# Designing a minibinder for the RNase P protein

How do you grip a surface that bristles with positive charge? This site on the RNase P protein component from Serpentinimonas mixes lysines and arginines with a few greasy side chains. Their charged tips can pair with acids, but water competes for those tips, and the hydrocarbon stems beneath them offer a different kind of handhold.

The target sequence: MLAACATPHTPAGAHALVDTGLGRIRIGKQFDAVLRRAPVAKTPHFALHALALDPVPPPPGAAPALFPGNPHWLGALVPKRSARRAVTRNLVRRQIYALAPDLLAPLSPQAWVVRLRSPFARQQFPSAASDALRQSVRAELLQLLQGPRRA

The starting binder, 91 residues long: GEEELREEIPDIFMLFVQNRLPPEFRDAFEDAFYAEAYPPVSYDPDRPFDPREALEAQRALAEELFAKYPGAGEELKRELLRLIEEELARQ

Structure prediction before any mutation:
């Protein structure tokens, strides 16, 4: 799904591109390609991996590109070793998908993986989900995702 | 569902990094694991995950990293290699 291509009344601004130009990374080969790149940012609990994408479409009849149809791609890697309870993993994924698209959309074509690299301390966050945990996750993700953009 | 990636092998390498390795070496070992030895998420029904191949990659990476970072120490190298060899024997 390509954003805003060829429409005669071309939607102004980034909001049209954000809505139509984001793929979700779902297959292992896509994750592998992005994770193979060294992190471009780290916080205590998160790492950001980024892979620049080639805008040139593949030739007719060739195998599809690894990241077809969208200029931007986003994946979340939340391993069980870093969040044992599923409610916690879902909380983290929801925060990633809520925050990252707007920060990714104004950049050149690329794929991001946000990875939970270590567990939040059970002693500090005993509940699998809480407002305190959500706020801590959100604040740290903002720190993670705004650093590369300012550089 | 698809939004939750399956873990395809025992997580020996990263559990060791998180629980045993001194903090000053953790970033380098973590980065190398995800670059060189992280097992693929299997969405390919024609190519099933091979736990032996993944463990062999982890063993090779351990040898490389402890050679590059000798300050991490021979005792920790032997511990990680032993854990990997024990899991290989179970495959």

Every structure here is a prediction, and every verdict on binding is inferred from those structures, with nothing measured. Each variant is built on the best design so far, the parent, and compared with it.

## Helix 2 and the target's R115 and R117

Tighter or looser binding after E30L/A35S/V41R? Much looser, by prediction. The parent's E30 lies against the target's R115 and R117 and forms salt bridges with both, which leucine cannot do. Binder A35 and V41 only graze the target, so the lost acid is the likeliest cause, though the variant has no reliable pose to inspect.

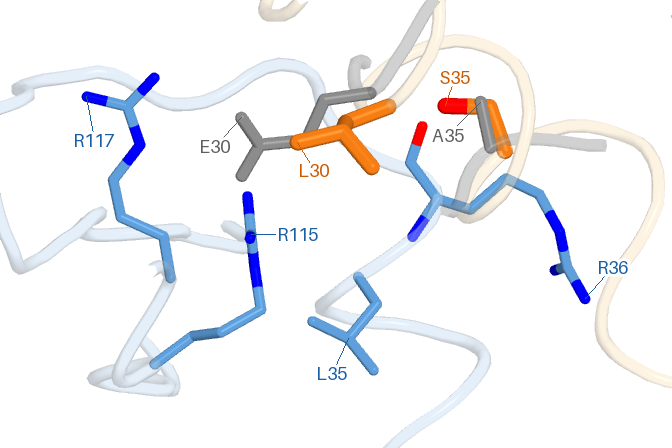
E30L and A35S overlaid on the parent's pose near target L35, R36, R115 and R117, with old side chains gray, new ones orange and target residues blue. These views use one predicted model apiece and draw its polar contacts as dashes; the text goes by what most predictions agree on, which may be fewer bonds.

L5Y/E30A: keep or toss? Toss, as predicted binding falls sharply and the placement becomes uncertain. Binder L5 has no lasting contact to lose, while alanine at 30 gives up both the charge and the reach of glutamate. Suspicion again falls on position 30.

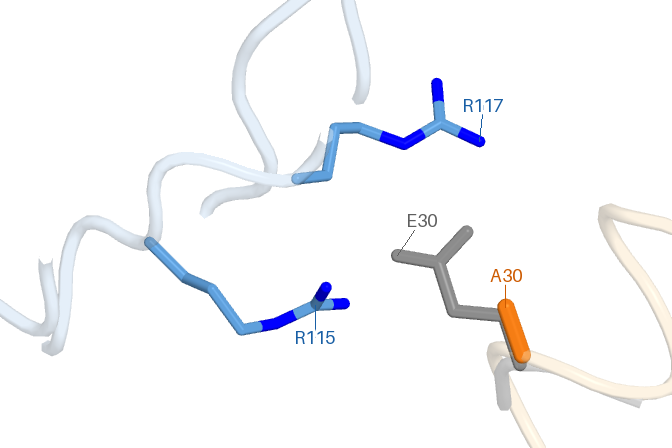
E30A overlaid on the parent's pose, beside target R115 and R117.

## The edges and middle of the binding face

Does Q18L/P40F/Y43V bind less or more avidly than its parent? Far more avidly, in the prediction, and it becomes the new parent. Binder Q18 trades a hydrogen bond to the backbone of target R117 for leucine's light touch on R81, R117 and S118. Neither F40 nor V43 holds a steady contact, although Y43 rested on target I27.

The binder shifts, and its P39 settles against target D32. Better overall seating may be the benefit, but the contacts don't single out a swap.

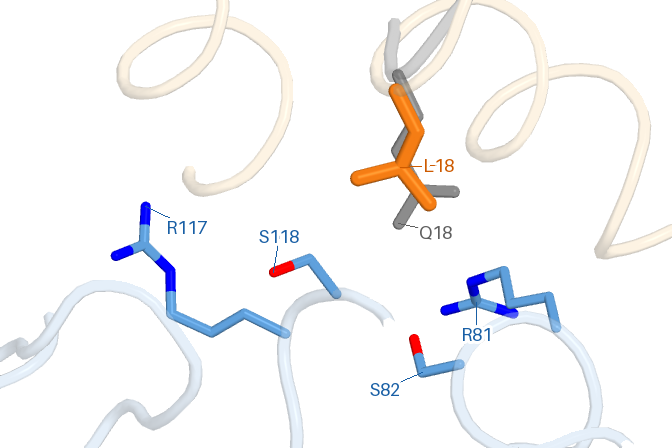
Q18L beside target R81, S82, R117 and S118.

Is M14L/L15D/Y38M harmful or helpful to the complex? Very harmful, as modelled. Binder L14 still leans on target R81, but D15 loses leucine's faint contact there, and M38 abandons the target's L35 and L77. As the pose moves, binder Y34 loses its hydrogen bond to R81, and binder P39 leaves D32. A flexible methionine may be a poor substitute for a broad ring on that greasy patch.

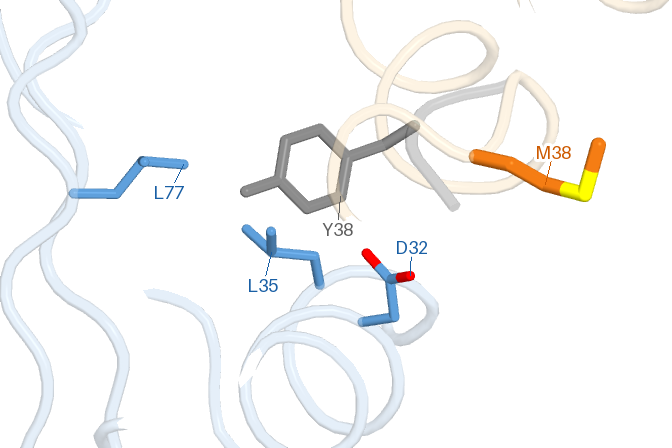
Y38M with target D32, L35 and L77.

Is binding lower or higher after L18F/D31S? It is predicted to be much lower. The binder shifts, with F18 resting on target S118. Its D31 lay against target P39 and formed a salt bridge with K42, whereas serine merely brushes the proline. The new aromatic contact seems not to repay that loss.

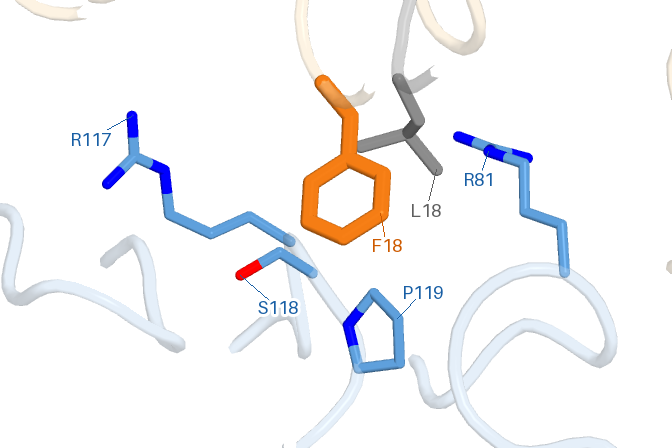
L18F near target R81, R117, S118 and P119.

Does E30Q/Y34H tighten or loosen the hold? The prediction is far looser, with no dependable pose. Glutamine keeps the shape of binder E30 but lacks its charge. Histidine is shorter than Y34, which hydrogen bonds to target R81 and lies against R115. Either swap could be responsible.

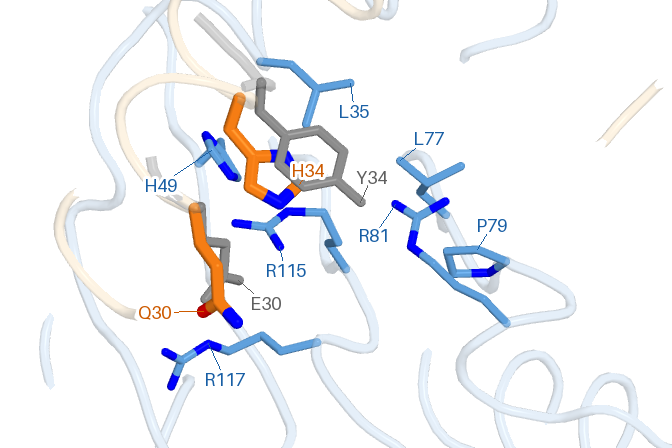
Y34H and E30Q overlaid on the parent's pose, among target L35, H49, L77, P79, R81, R115 and R117.

Is L18I/D31S one to keep or to toss? Toss, since computed binding is much worse. In a shifted pose, binder I18 just reaches target R81, and S31 skims K42 without a salt bridge. The same swap at 31 has now fared badly alongside different residues at 18, which points toward the missing aspartate.

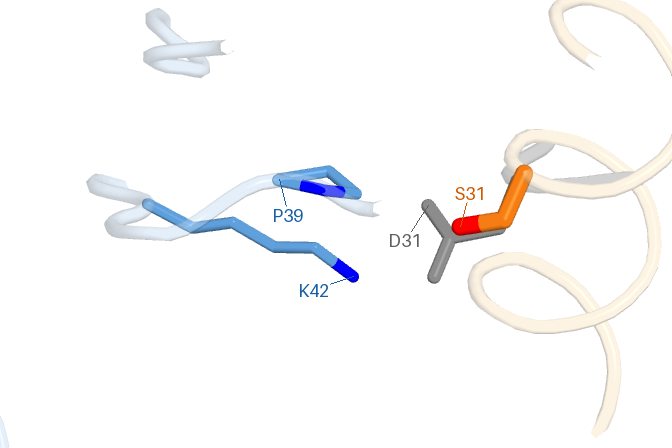
D31S beside target P39 and K42.

## Helix 1 and the target's R81

Should we expect L18E/Q58L to bind less or more avidly? More avidly, by prediction, so it takes over as parent. Binder E18 turns a glancing contact into a salt bridge with target R81, and binder R47 comes to rest on target G28. Position 58, in helix 3, makes no steady contact before or after. The new charge pair is the natural explanation, though an indirect effect of L58 remains possible.

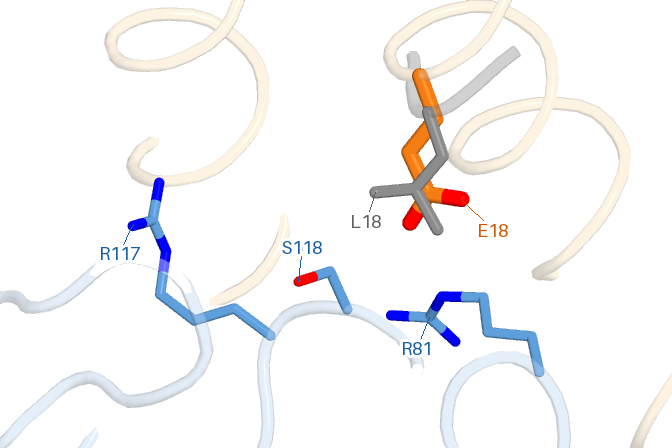
L18E with target R81, R117 and S118.

Does E18Q/F40P/V43Y harm or help? It does considerable harm to predicted binding. These reversions restore the starting sequence everywhere but 58. Binder Q18 regains its hydrogen bond to the backbone of target R117 at the expense of the R81 salt bridge. P40 makes no steady contact, and Y43 only grazes target G28.

The pose shifts, parting binder Y34 from target L77, binder A35 from target R36, and binder R47 from target G28. One backbone hydrogen bond appears a poor exchange for all that.

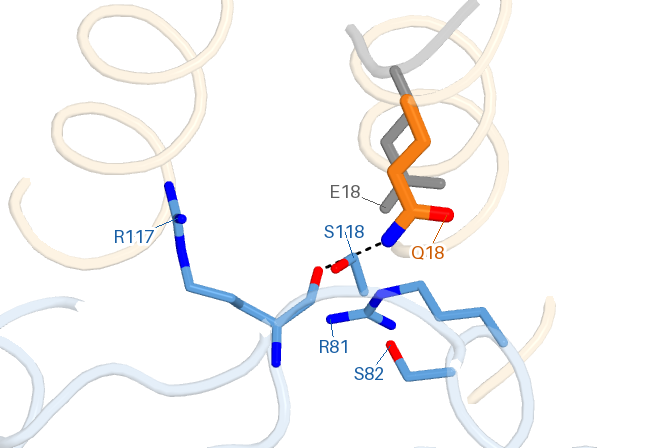
E18Q near target R81, S82, R117 and S118.

Is affinity lower or higher with D11Y/E30Q? Far lower, as computed, and the binder finds no convincing position. Its D11 paired with target R81, and its E30 with R115 and R117. Both replacements can make hydrogen bonds, but neither offers the negative charge those arginines probably favor.

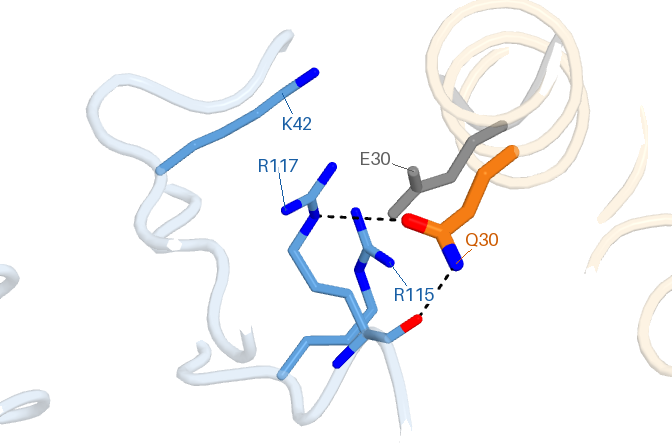
E30Q with target K42, R115 and R117.

Tighter or looser after P10E/E18L? Much tighter in the model, making this the new parent. Binder P10 had no steady contact, but E10 lies along target R81 and forms a salt bridge with it. L18 gives up its predecessor's bridge and nestles against the same arginine. Acid and hydrocarbon together suit a side chain with a charged tip and a greasy stem, and removing proline may also steady the helix. The swaps come together, so they share the credit.

The loop after helix 2 engages too. Binder S42 hydrogen bonds to target D32, V43 makes a backbone-to-backbone hydrogen bond with target G28, and D44 bonds to the backbone of target K29. Binder A35 and R47 lose their packing on target R36 and G28, respectively.

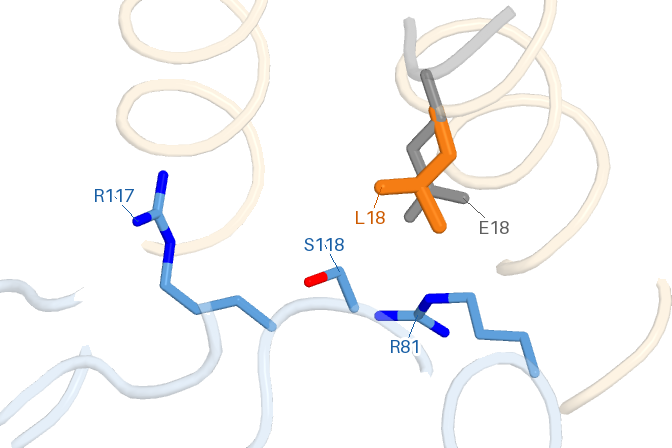
E18L beside target R81, R117 and S118.

## Across helices 1 and 2 and the adjoining loop

D11F/D31S: keep or toss, as far as binding goes? Toss, for predicted binding drops steeply and no trustworthy pose emerges. The binder loses the acids that pair with target R81 and K42. Phenylalanine could in principle stack on an arginine, but nothing here suggests that it compensates.

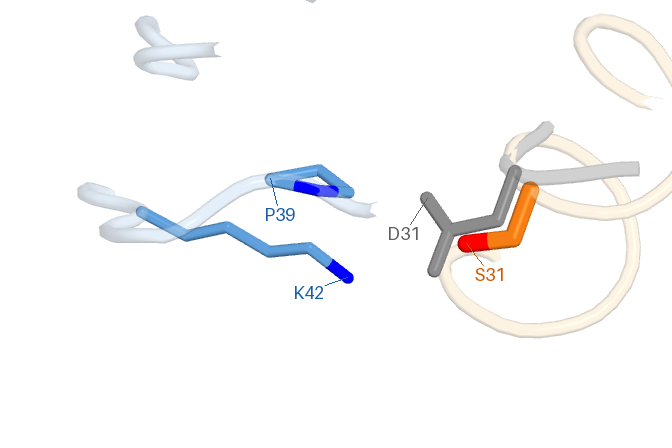
D31S next to target P39 and K42.

Does E7K/D31S/R47A bind less or more avidly than the parent? It is expected to bind far less avidly, and its pose is unresolved. In the parent, binder E7 pairs with target K80, D31 with K42, and R47 with the acidic D32. All those pairings are given up, and K7 probably adds repulsion near K80.

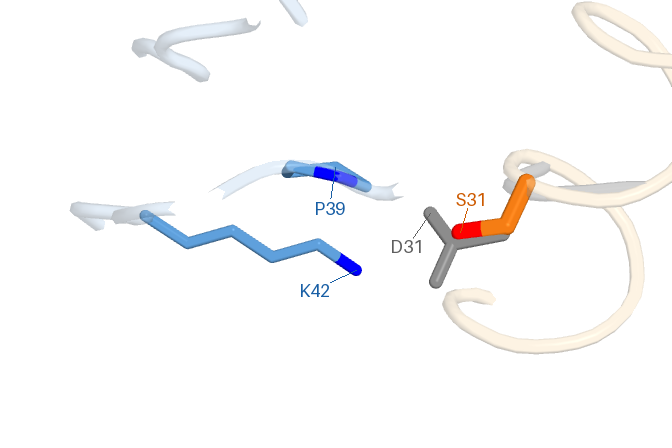
D31S overlaid on the parent's pose, near target P39 and K42.

Is E30D/Y34T/Y38F harmful or helpful? Strongly harmful, by prediction. Binder D30 keeps the salt bridge to target R115 but no longer packs on it or pairs with R117, suggesting that length matters as well as charge. T34 still touches target L35 and R115 but loses L77 and the hydrogen bond to R81. Binder L15 also leaves R81. F38 preserves tyrosine's contacts with L35 and L77, so it looks the least disruptive swap.

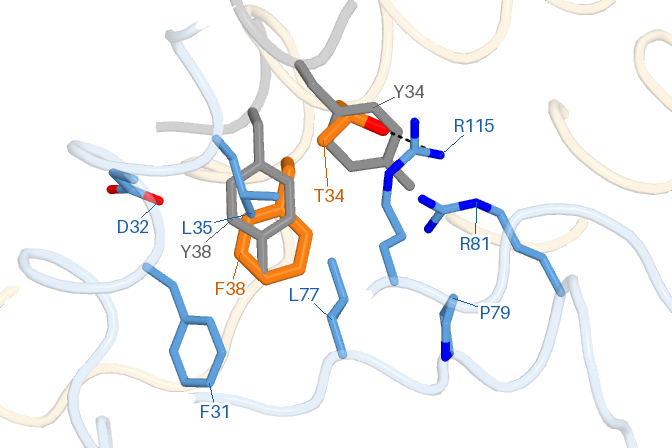
Y34T and Y38F among target F31, D32, L35, L77, P79, R81 and R115.

Does binding go down or up with M14F/A35G? Far down, in the prediction. Binder F14 still presses on target R81, but E10 and D11 stop packing there and D11 loses its salt bridge. A new bridge from binder D31 to target R115 does not make up the difference. The ring may crowd its acidic neighbors. Glycine at 35 grazes target L35 and R36 just as alanine did, though it could weaken helix 2.

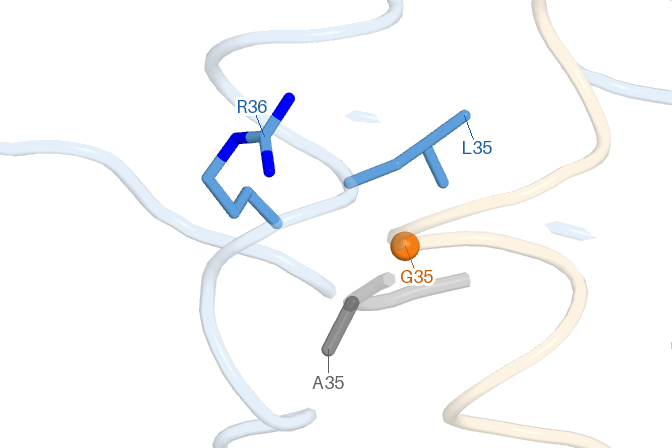
A35G beside target L35 and R36.

Is the grip tighter or looser after Y34L/R47K? The computed grip is far looser. Binder Y34 spans the target's L35, L77, R115 and R81, while leucine retains only R115. K47 keeps the positive charge yet loses the salt bridge to target D32, perhaps for want of arginine's reach.

Binder E30 gains packing on target R117, but Y38 slips off L77 and D44 loses its bond to the K29 backbone. Swaps that look conservative can leave a lot uncovered.

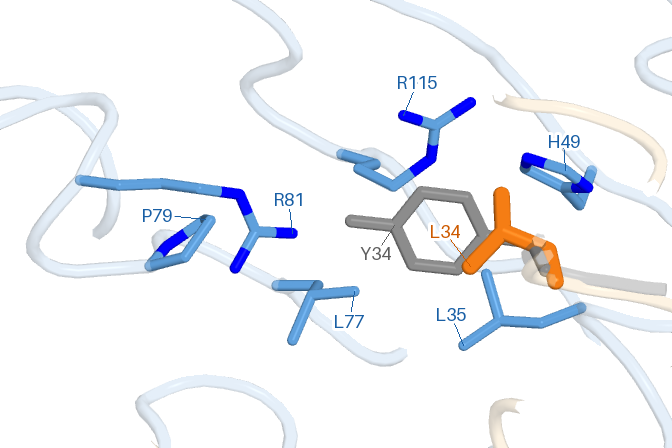
Y34L among target L35, H49, L77, P79, R81 and R115.

Keep or toss M14L/D31Y/R59K? Toss, as modelled binding is much weaker and the pose is in doubt. Binder R59 has no steady contact, and leucine at 14 still reached target R81 in an earlier variant. That leaves Y31 as the main suspect, a bulky neutral ring where a small acid fitted against target P39 and K42.

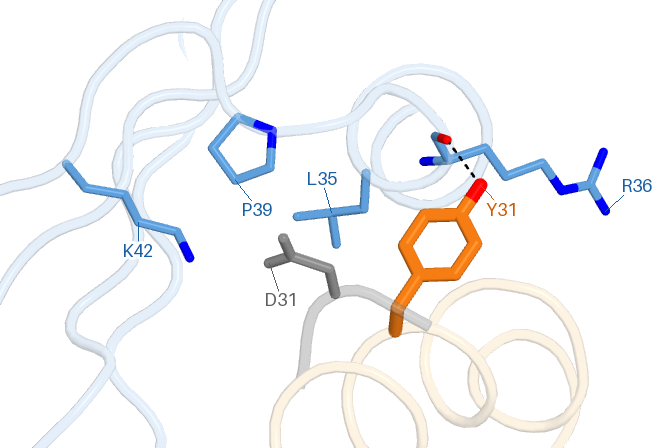
D31Y with target L35, R36, P39 and K42.

## What this target wants

The best design is the P10E/E18L variant, which differs from the start by P10E/Q18L/P40F/Y43V/Q58L. It is predicted to bind far better than the starting binder, with a confidently modelled interface.

Its sequence: GEEELREEIEDIFMLFVLNRLPPEFRDAFEDAFYAEAYPFVSVDPDRPFDPREALEALRALAEELFAKYPGAGEELKRELLRLIEEELARQ

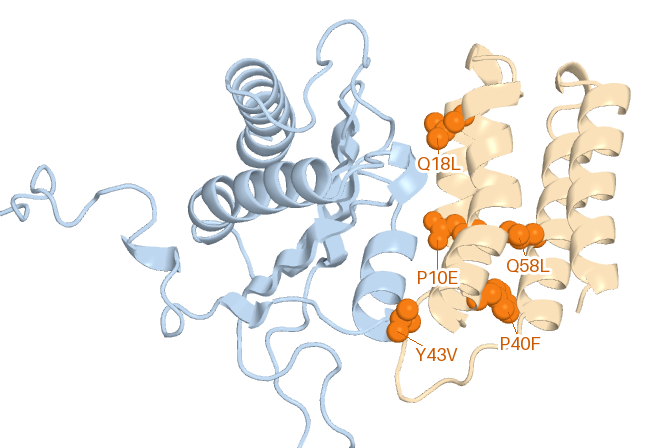
The final complex, with the target pale blue, the binder pale orange and side chains that differ from the start shown as orange spheres.

The predictions favor acids placed to meet particular target charges: binder E7 for K80, E10 and D11 for R81, D27 for K42 and R117, E30 for R115 and R117, and D31 for K42. Around target R81 they also favor nonpolar packing from binder M14, L15 and L18. Glutamate can serve at 18, but the best design has leucine there and the acid at 10.

At the center, they favor tyrosine at binder position 34, with a ring for packing and a hydroxyl for R81, and an aromatic residue at 38 over target L35 and L77. The binder's loop from S42 to R47 completes the interface along target I27, G28, K29 and D32, with D46 and R47 supplying charge pairs.

The changes to avoid are neutralizing the acids at binder positions 11, 30 or 31, reversing the charge at 7, shortening E30, Y34 or R47, replacing the ring at 38, and adding bulk at 14. Every variant changes several residues, so these are inferences, best supported at 30, 31 and 34, where different replacements repeatedly accompany much weaker predicted binding.